# Side-chain swaps in a minibinder against ribonuclease P protein

The target is the ribonuclease P protein component from Flavobacteriia.

Target sequence: MRFTLGKETKLKSKKSIELLFTEGSSIRKGPIRCVYNLINMDQPHKIGVSVSKRFFKKAPDRNRIKRLLREAYRLNQHDLITPEGKSIEMMFLFQSPKMPEFETVQQLIKKLIIELNKQHQQLED

Starting binder sequence: DEEERRKLYSKKGKEVLSLLDYSKSEDKVLATLEEKFKEIFGDDDSEMAKTMFIVLEHFVMYIFDNQ

This is the structural model for those sequences.
Amino acid sequence: MRFTLGKETKLKSKKSIELLFTEGSSIRKGPIRCVYNLINMDQPHKIGVSVSKRFFKKAPDRNRIKRLLREAYRLNQHDLITPEGKSIEMMFLFQSPKMPEFETVQQLIKKLIIELNKQHQQLED
Amino acid sequence: DEEERRKLYSKKGKEVLSLLDYSKSEDKVLATLEEKFKEIFGDDDSEMAKTMFIVLEHFVMYIFDNQ
Repeated sequence: MRFTLGKETKLKSKKSIELLFTEGSSIRKGPIRCVYNLINMDQPHKIGVSVSKRFFKKAPDRNRIKRLLREAYRLNQHDLITPEGKSIEMMFLFQSPKMPEFETVQQLIKKLIIELNKQHQQLED
Repeated sequence: DEEERRKLYSKKGKEVLSLLDYSKSEDKVLATLEEKFKEIFGDDDSEMAKTMFIVLEHFVMYIFDNQ
């Protein structure tokens, strides 16, 4: 298995995931929504991806989009700014009937990271 | 206020999830999610309610994908 998002970065428990989804903050850029929480612990960021079964009934199509989301994040995660002593739990959710191009996914992920940074920067100032 | 409204929607979202039976198939659980969401959120068509449904739907799918 080769990727920069190790298994220890995966969200762990059903309850922890439930809390992220029900209590987390939400931002959206086009068909991609990010649900996230800041955690008061200096640890690796945790990331998940999900694709709407409502729009993509076939698992191979959903898996392709999940791979696009993960790769776009992996290539751009260095631009994510985290307040000192904290980490982020986040889920990227894809909701559109159109199979996306990687370039589109990457641009949207970049925009989401910029928005995340703005939220955190206001707290630091 | 907006924080109080977010807390209310979080509480309602957790209530919907508490009524799901994950021993059933994903399709059946997703159908139950929609039914219970309508029961608890009623005719609420606000952006916050629509967002909560989207998020809960993805939560269910994520749980099944990671069993």

All structures and binding outcomes here are computed predictions, not laboratory measurements.

1. Q: What happens to predicted binding if we go with I54E/F59A in the binder's third helix? A: It improves, making this the best design so far. E54 keeps the isoleucine's contact with target Q95 and adds a salt bridge to target R33. F59 lay against target I17, E18 and F21, whereas A59 reaches only F21. Binder H58 now meets F21, and binder I63 meets I17 and E18, so removing the ring may let its neighbors settle closer.

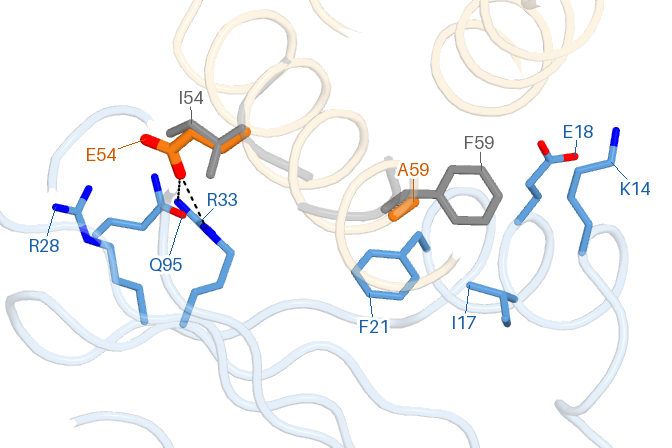
I54E/F59A near target I17, E18, F21, R33 and Q95, with old side chains gray, new ones orange and target residues blue. Only one of the repeated predictions is pictured each time, with dashes for its possible hydrogen bonds; a bond that most other predictions lack is treated as absent in the text.

2. Q: Would L17Y/N66V tighten or loosen the modelled grip on the target? A: Loosen it. In the first helix, Y17 keeps the leucine's contact with target E18 and hydrogen-bonds to the backbone of target K14. V66 grazes target K10 and L11, where asparagine had no stable partner. Binder I63, however, loses target K14 and E18, which may outweigh those gains.

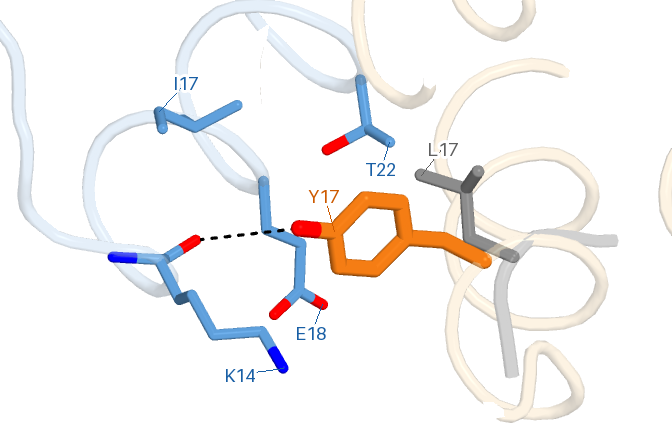
L17Y beside target K14, I17, E18 and T22.

3. Q: Is the V55G/M61E variant predicted to hold the target more tightly? A: Seemingly yes, and both swaps carry forward. M61 rested on target S52 and K53; E61 stays on K53 and hydrogen-bonds to its backbone, placing an acid beside a basic loop. G55 only brushes target F21, which valine packed against. Binder T51 gains a backbone hydrogen bond to target R33, while binder E54 leaves R33 and Q95.

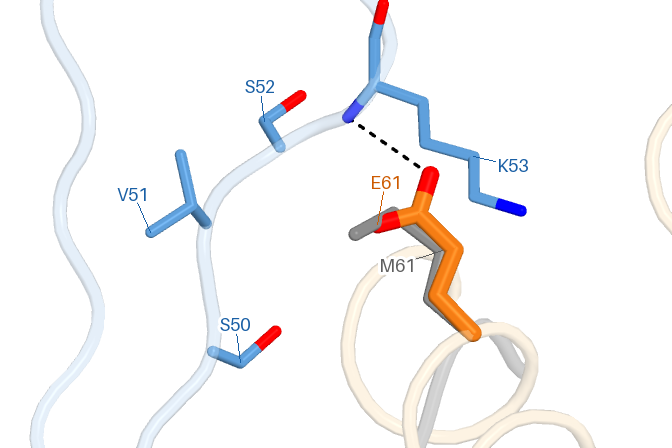
M61E beside target S50, V51, S52 and K53.

4. Q: True or false: with G55V, predicted binding falls below that of the best design so far. A: False; it is about as good, and glycine stays. Valine's packing on target F21 returns, as do binder E54's contacts with target R33 and Q95, while binder T51 loses its hydrogen bond. Since undoing this swap costs little, M61E probably supplied the previous gain.

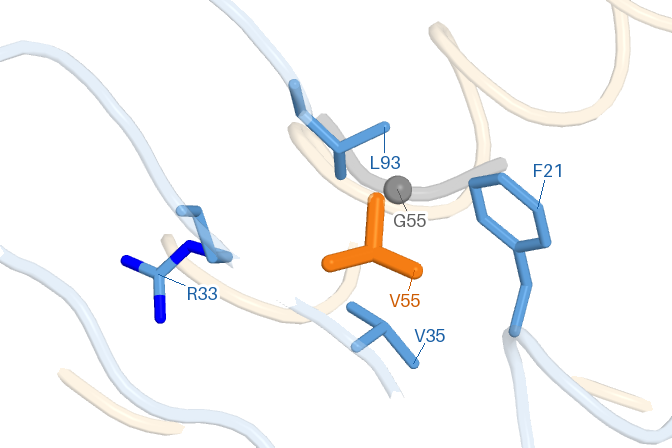
G55V near target F21, R33, V35 and L93.

5. Q: What does Y22Q/A59T do to computed binding? A: It gets much weaker. Y22, in a binder loop, lay against target K14, which glutamine scarcely reaches. T59 contacts target I17 and E18 instead of F21, and binder I63 loses I17. The missing ring could be responsible, as could a branched side chain crowding position 59.

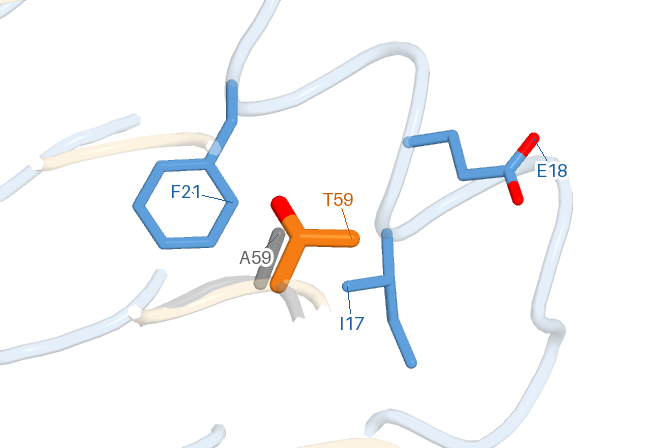
A59T beside target I17, E18 and F21.

6. Q: Should we expect L17R/E57R to tighten or loosen the grip? A: Loosen it. R17 packs on target E18 as leucine did and adds a salt bridge. But binder E57 was paired with target R54, and R57 finds no lasting partner. Putting a positive charge near that arginine plausibly costs more than the new bridge earns.

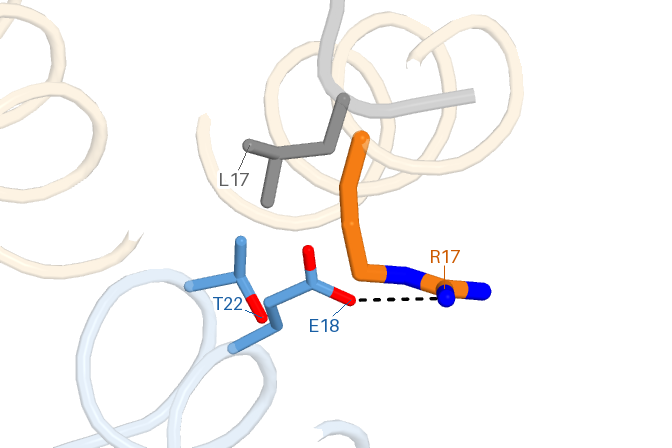
L17R near target E18 and T22.

7. Q: Does the K14V/E61V variant hold on more tightly in the model? A: Seemingly not; its grip loosens. Binder K14 packed on target T22 and E23 and formed a salt bridge with E23; valine retains only T22. V61 still touches target K53, but its side chain cannot hydrogen-bond. Each swap removes a charge that complements the target, so either could explain the decline.

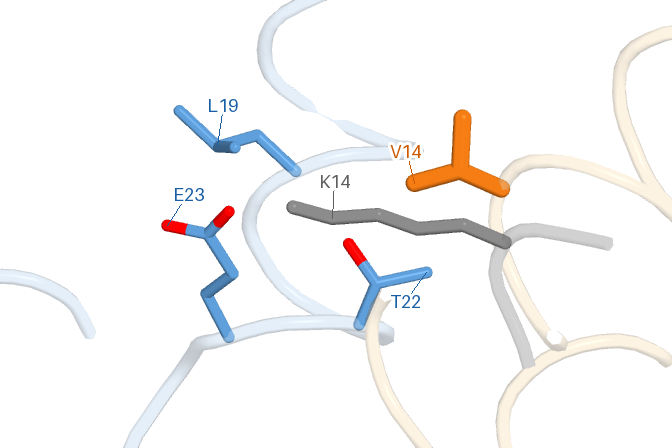
K14V near target L19, T22 and E23.

8. Q: True or false: L56I/I63F is predicted to bind less well than the best design so far. A: True. L56 only skimmed target F21 and T22, and I56 has no consistent contact. Binder I63 lay against target K14 and I17, but phenylalanine keeps only K14. The rigid ring may fit this patch less well than a branched aliphatic chain.

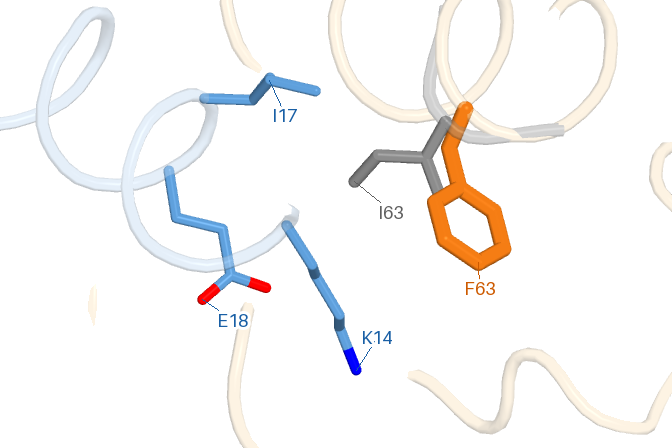
I63F beside target K14, I17 and E18.

9. Q: What happens to predicted binding with K14V/I63V? A: It gets weaker. Binder V14 again gives up the salt bridge to target E23. V63, one carbon shorter than isoleucine, holds target I17 but loses target K14. Both designs containing K14V fare worse, which hints that the bridge matters, though neither tests it alone.

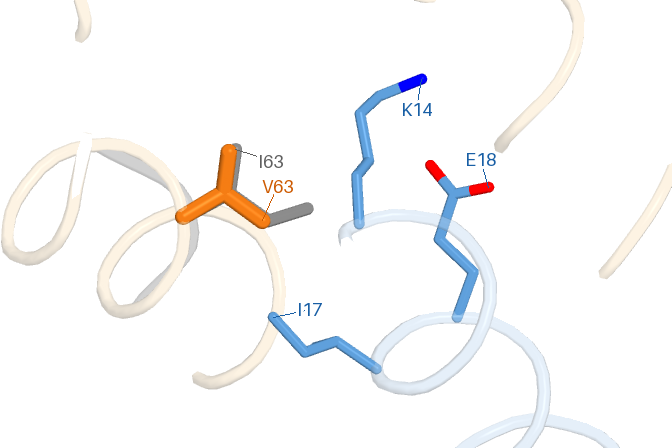
I63V beside target K14, I17 and E18.

10. Q: Would L17N/N66Y tighten or loosen the computed grip? A: Loosen it. N17 still touches target E18, and Y66, near the binder's end, gains packing on target K10 and K12. These contacts don't explain the drop. One possibility is that asparagine, less hydrophobic and less helix-friendly than leucine, unsettles the first helix.

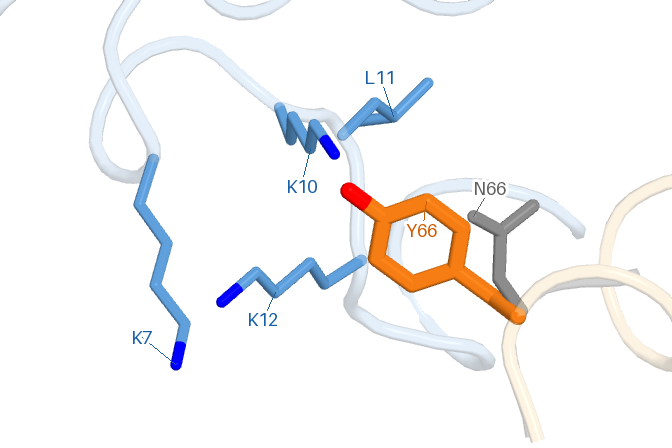
N66Y near target K7, K10, L11 and K12.

11. Q: Is the E34Q/E54Y variant expected to hold on more tightly? A: Seemingly not; its grip stays similar, and neither swap is kept. Position 34, in the binder's second helix, makes no regular target contact with either residue. Binder E54, which pairs with target R28 in the best design so far, becomes a tyrosine resting on target R54. That salt bridge appears replaceable.

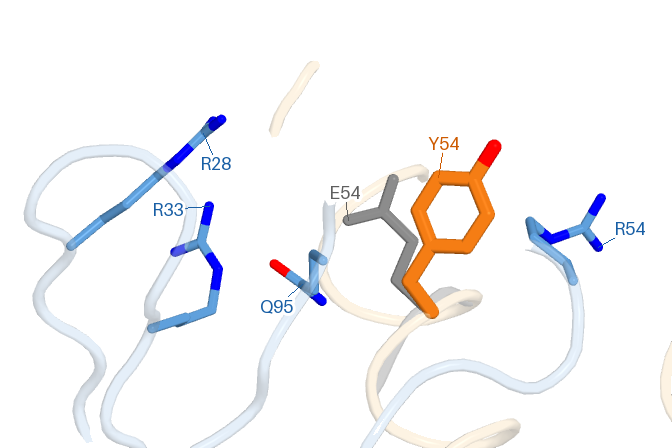
E54Y among target R28, R33, R54 and Q95.

12. Q: True or false: A59H/E61Q lowers predicted binding relative to the best design so far. A: True. H59 extends alanine's contact with target F21 to I17 and E18. Q61 hydrogen-bonds to the backbone of target V51 and K53, but carries no charge. Meanwhile binder Y22 loses target K14, and binder I63 loses target I17. Bulk at 59 may displace these neighbors, and the lost charge may also count.

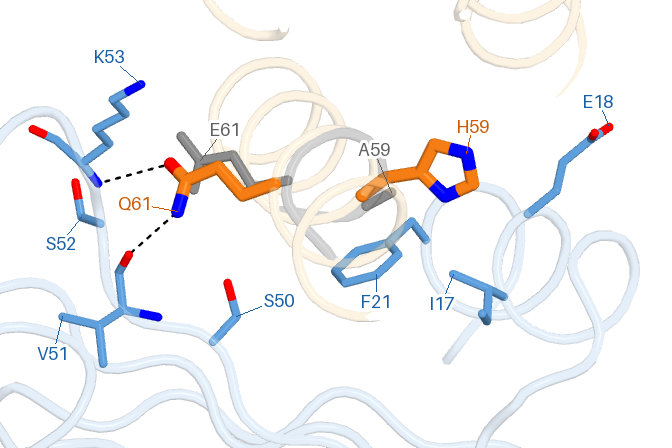
A59H/E61Q near target I17, E18, F21, V51, S52 and K53.

13. Q: What happens to modelled binding if we go with E54I/A59S? A: Nothing really; it is roughly unchanged, so the swaps are dropped. I54 gives up the salt bridge to target R28 and barely reaches target Q95. S59 sits on target F21 as alanine does. Small size seems to suit position 59, and the tolerance at 54 suggests that F59A drove the first design's gain.

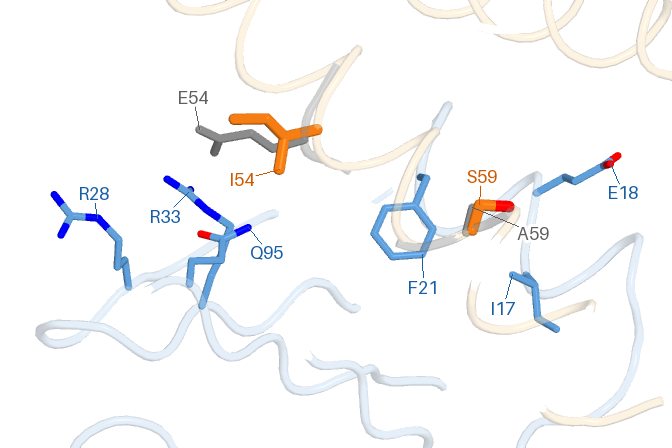
E54I/A59S near target F21, R28, R33 and Q95.

14. Q: Would G55F tighten or loosen the predicted grip? A: Neither, likely, and glycine remains. Phenylalanine spreads across target F21, R33, V35 and L93, a largely hydrophobic patch that glycine hardly touches. Binder T51 loses its backbone hydrogen bond to R33, perhaps offsetting the extra packing. With glycine, valine and phenylalanine all faring alike, this position looks permissive.

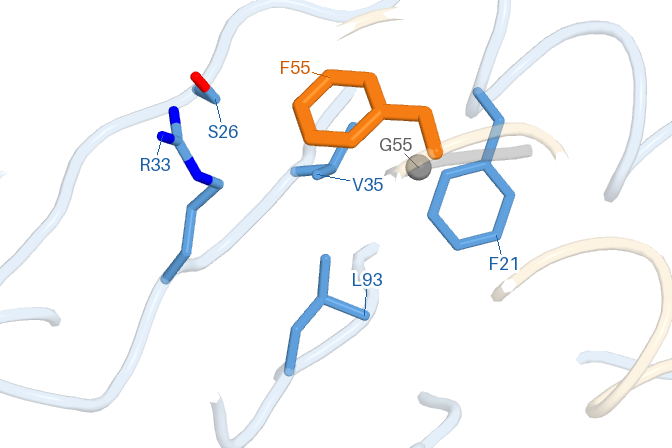
G55F among target F21, R33, V35 and L93.

15. Q: Does the A59P/E61N variant hold on more tightly, as modelled? A: Seemingly not; its grip loosens sharply. P59 still touches target F21, but proline lacks the backbone NH that a helix needs. The shorter N61 loses the hydrogen bond to target K53 and only grazes it. Binder H58 also loses target V51, and binder I63 loses target I17, consistent with a distorted third helix.

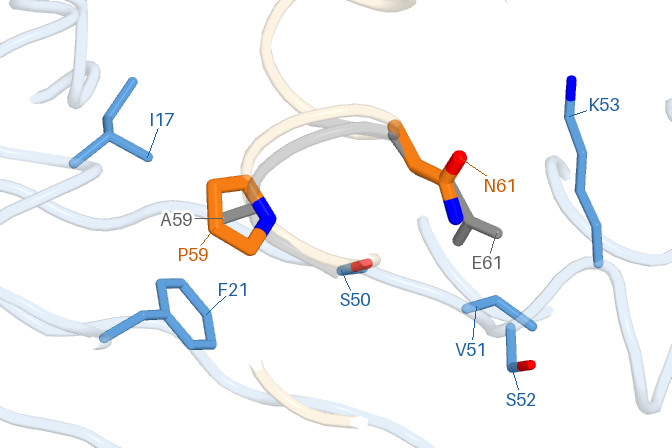
A59P/E61N near target I17, F21, S52 and K53.

16. Q: True or false: with M52F, the binder is predicted to bind less well than the best design so far. A: False; it binds better in the model, and the swap is kept. Methionine, early in the third helix, only brushed target F21 and T22, whereas phenylalanine packs on T22. A broad, rigid ring probably covers the threonine better than a flexible chain does.

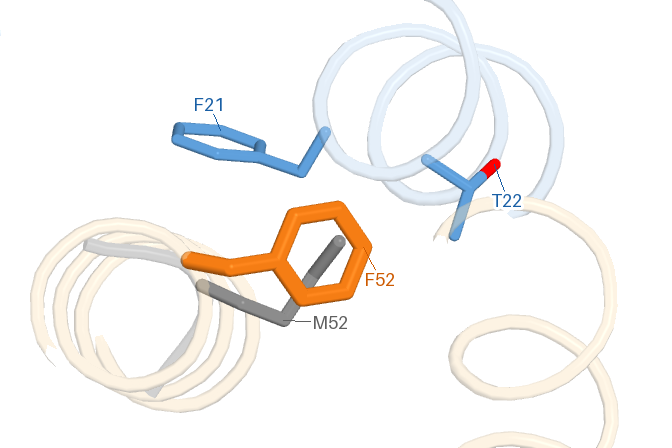
M52F beside target F21 and T22.

17. Q: What does F52S do to predicted binding? A: It gets weaker, so phenylalanine stays. Serine makes no lasting target contact, giving up the packing on target T22, and binder T51 loses its backbone hydrogen bond to target R33. This supports the idea that position 52 needs enough nonpolar bulk to reach the target.

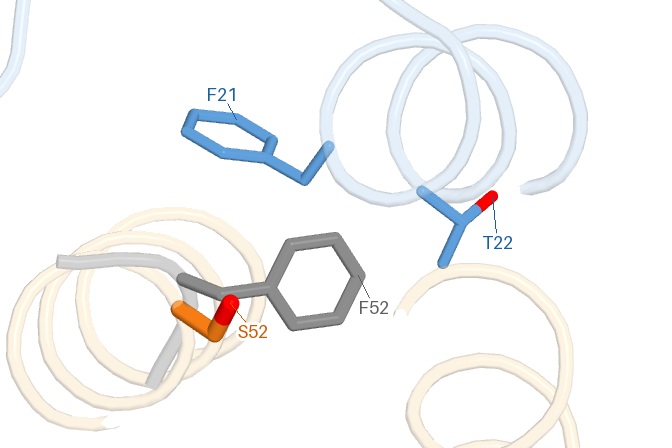
F52S beside target F21 and T22.

The best design overall is design 16, carrying M52F/I54E/V55G/F59A/M61E. It is predicted to bind far better than the starting binder, with a confidently modelled interface.

Final binder sequence: DEEERRKLYSKKGKEVLSLLDYSKSEDKVLATLEEKFKEIFGDDDSEMAKTFFEGLEHAVEYIFDNQ

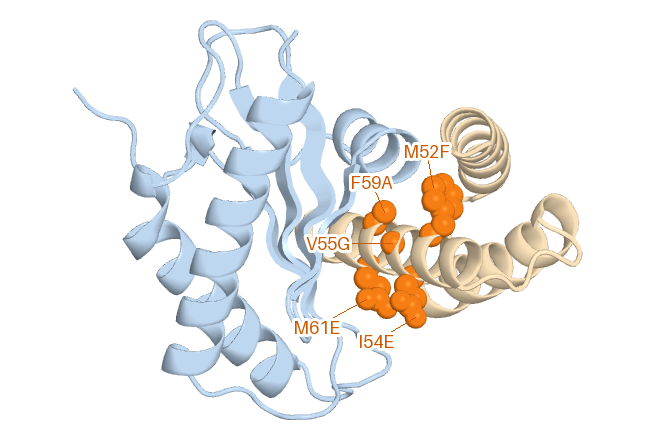
The whole final complex, with the target pale blue, the binder pale orange and side chains that differ from the start as orange spheres.

What does this target want? The predictions favor a binder whose third helix spans the target's I17–T22 helix face and the neighboring strands. Binder H58 and Y62, never swapped, make the broadest contacts. H58 packs among target F21, S50–S52, L93 and Q95, hydrogen-bonding to S50 and Q95. Y62 covers target L11, I17, G48, V49 and M91 and hydrogen-bonds to the L11 backbone.

Around them, the models favor an aromatic ring at binder 52 against target T22, and alanine or serine at 59 against target F21. Isoleucine at 63 and tyrosine at 22 flank target K14, and leucine at 17 rests on target E18. Charge complementarity also appears useful: binder E26 and E61 lie by target K53, binder E57 pairs with target R54, binder D65 with target K66, and binder K14 with target E23. Binder positions 54 and 55 accept varied side chains.

The predictions argue against a small polar residue at binder 52, bulk, branching or proline at 59, and removing or reversing the charges at 14, 57 and 61, although most of this evidence comes from paired swaps. Extra contacts alone do not reliably improve predicted binding.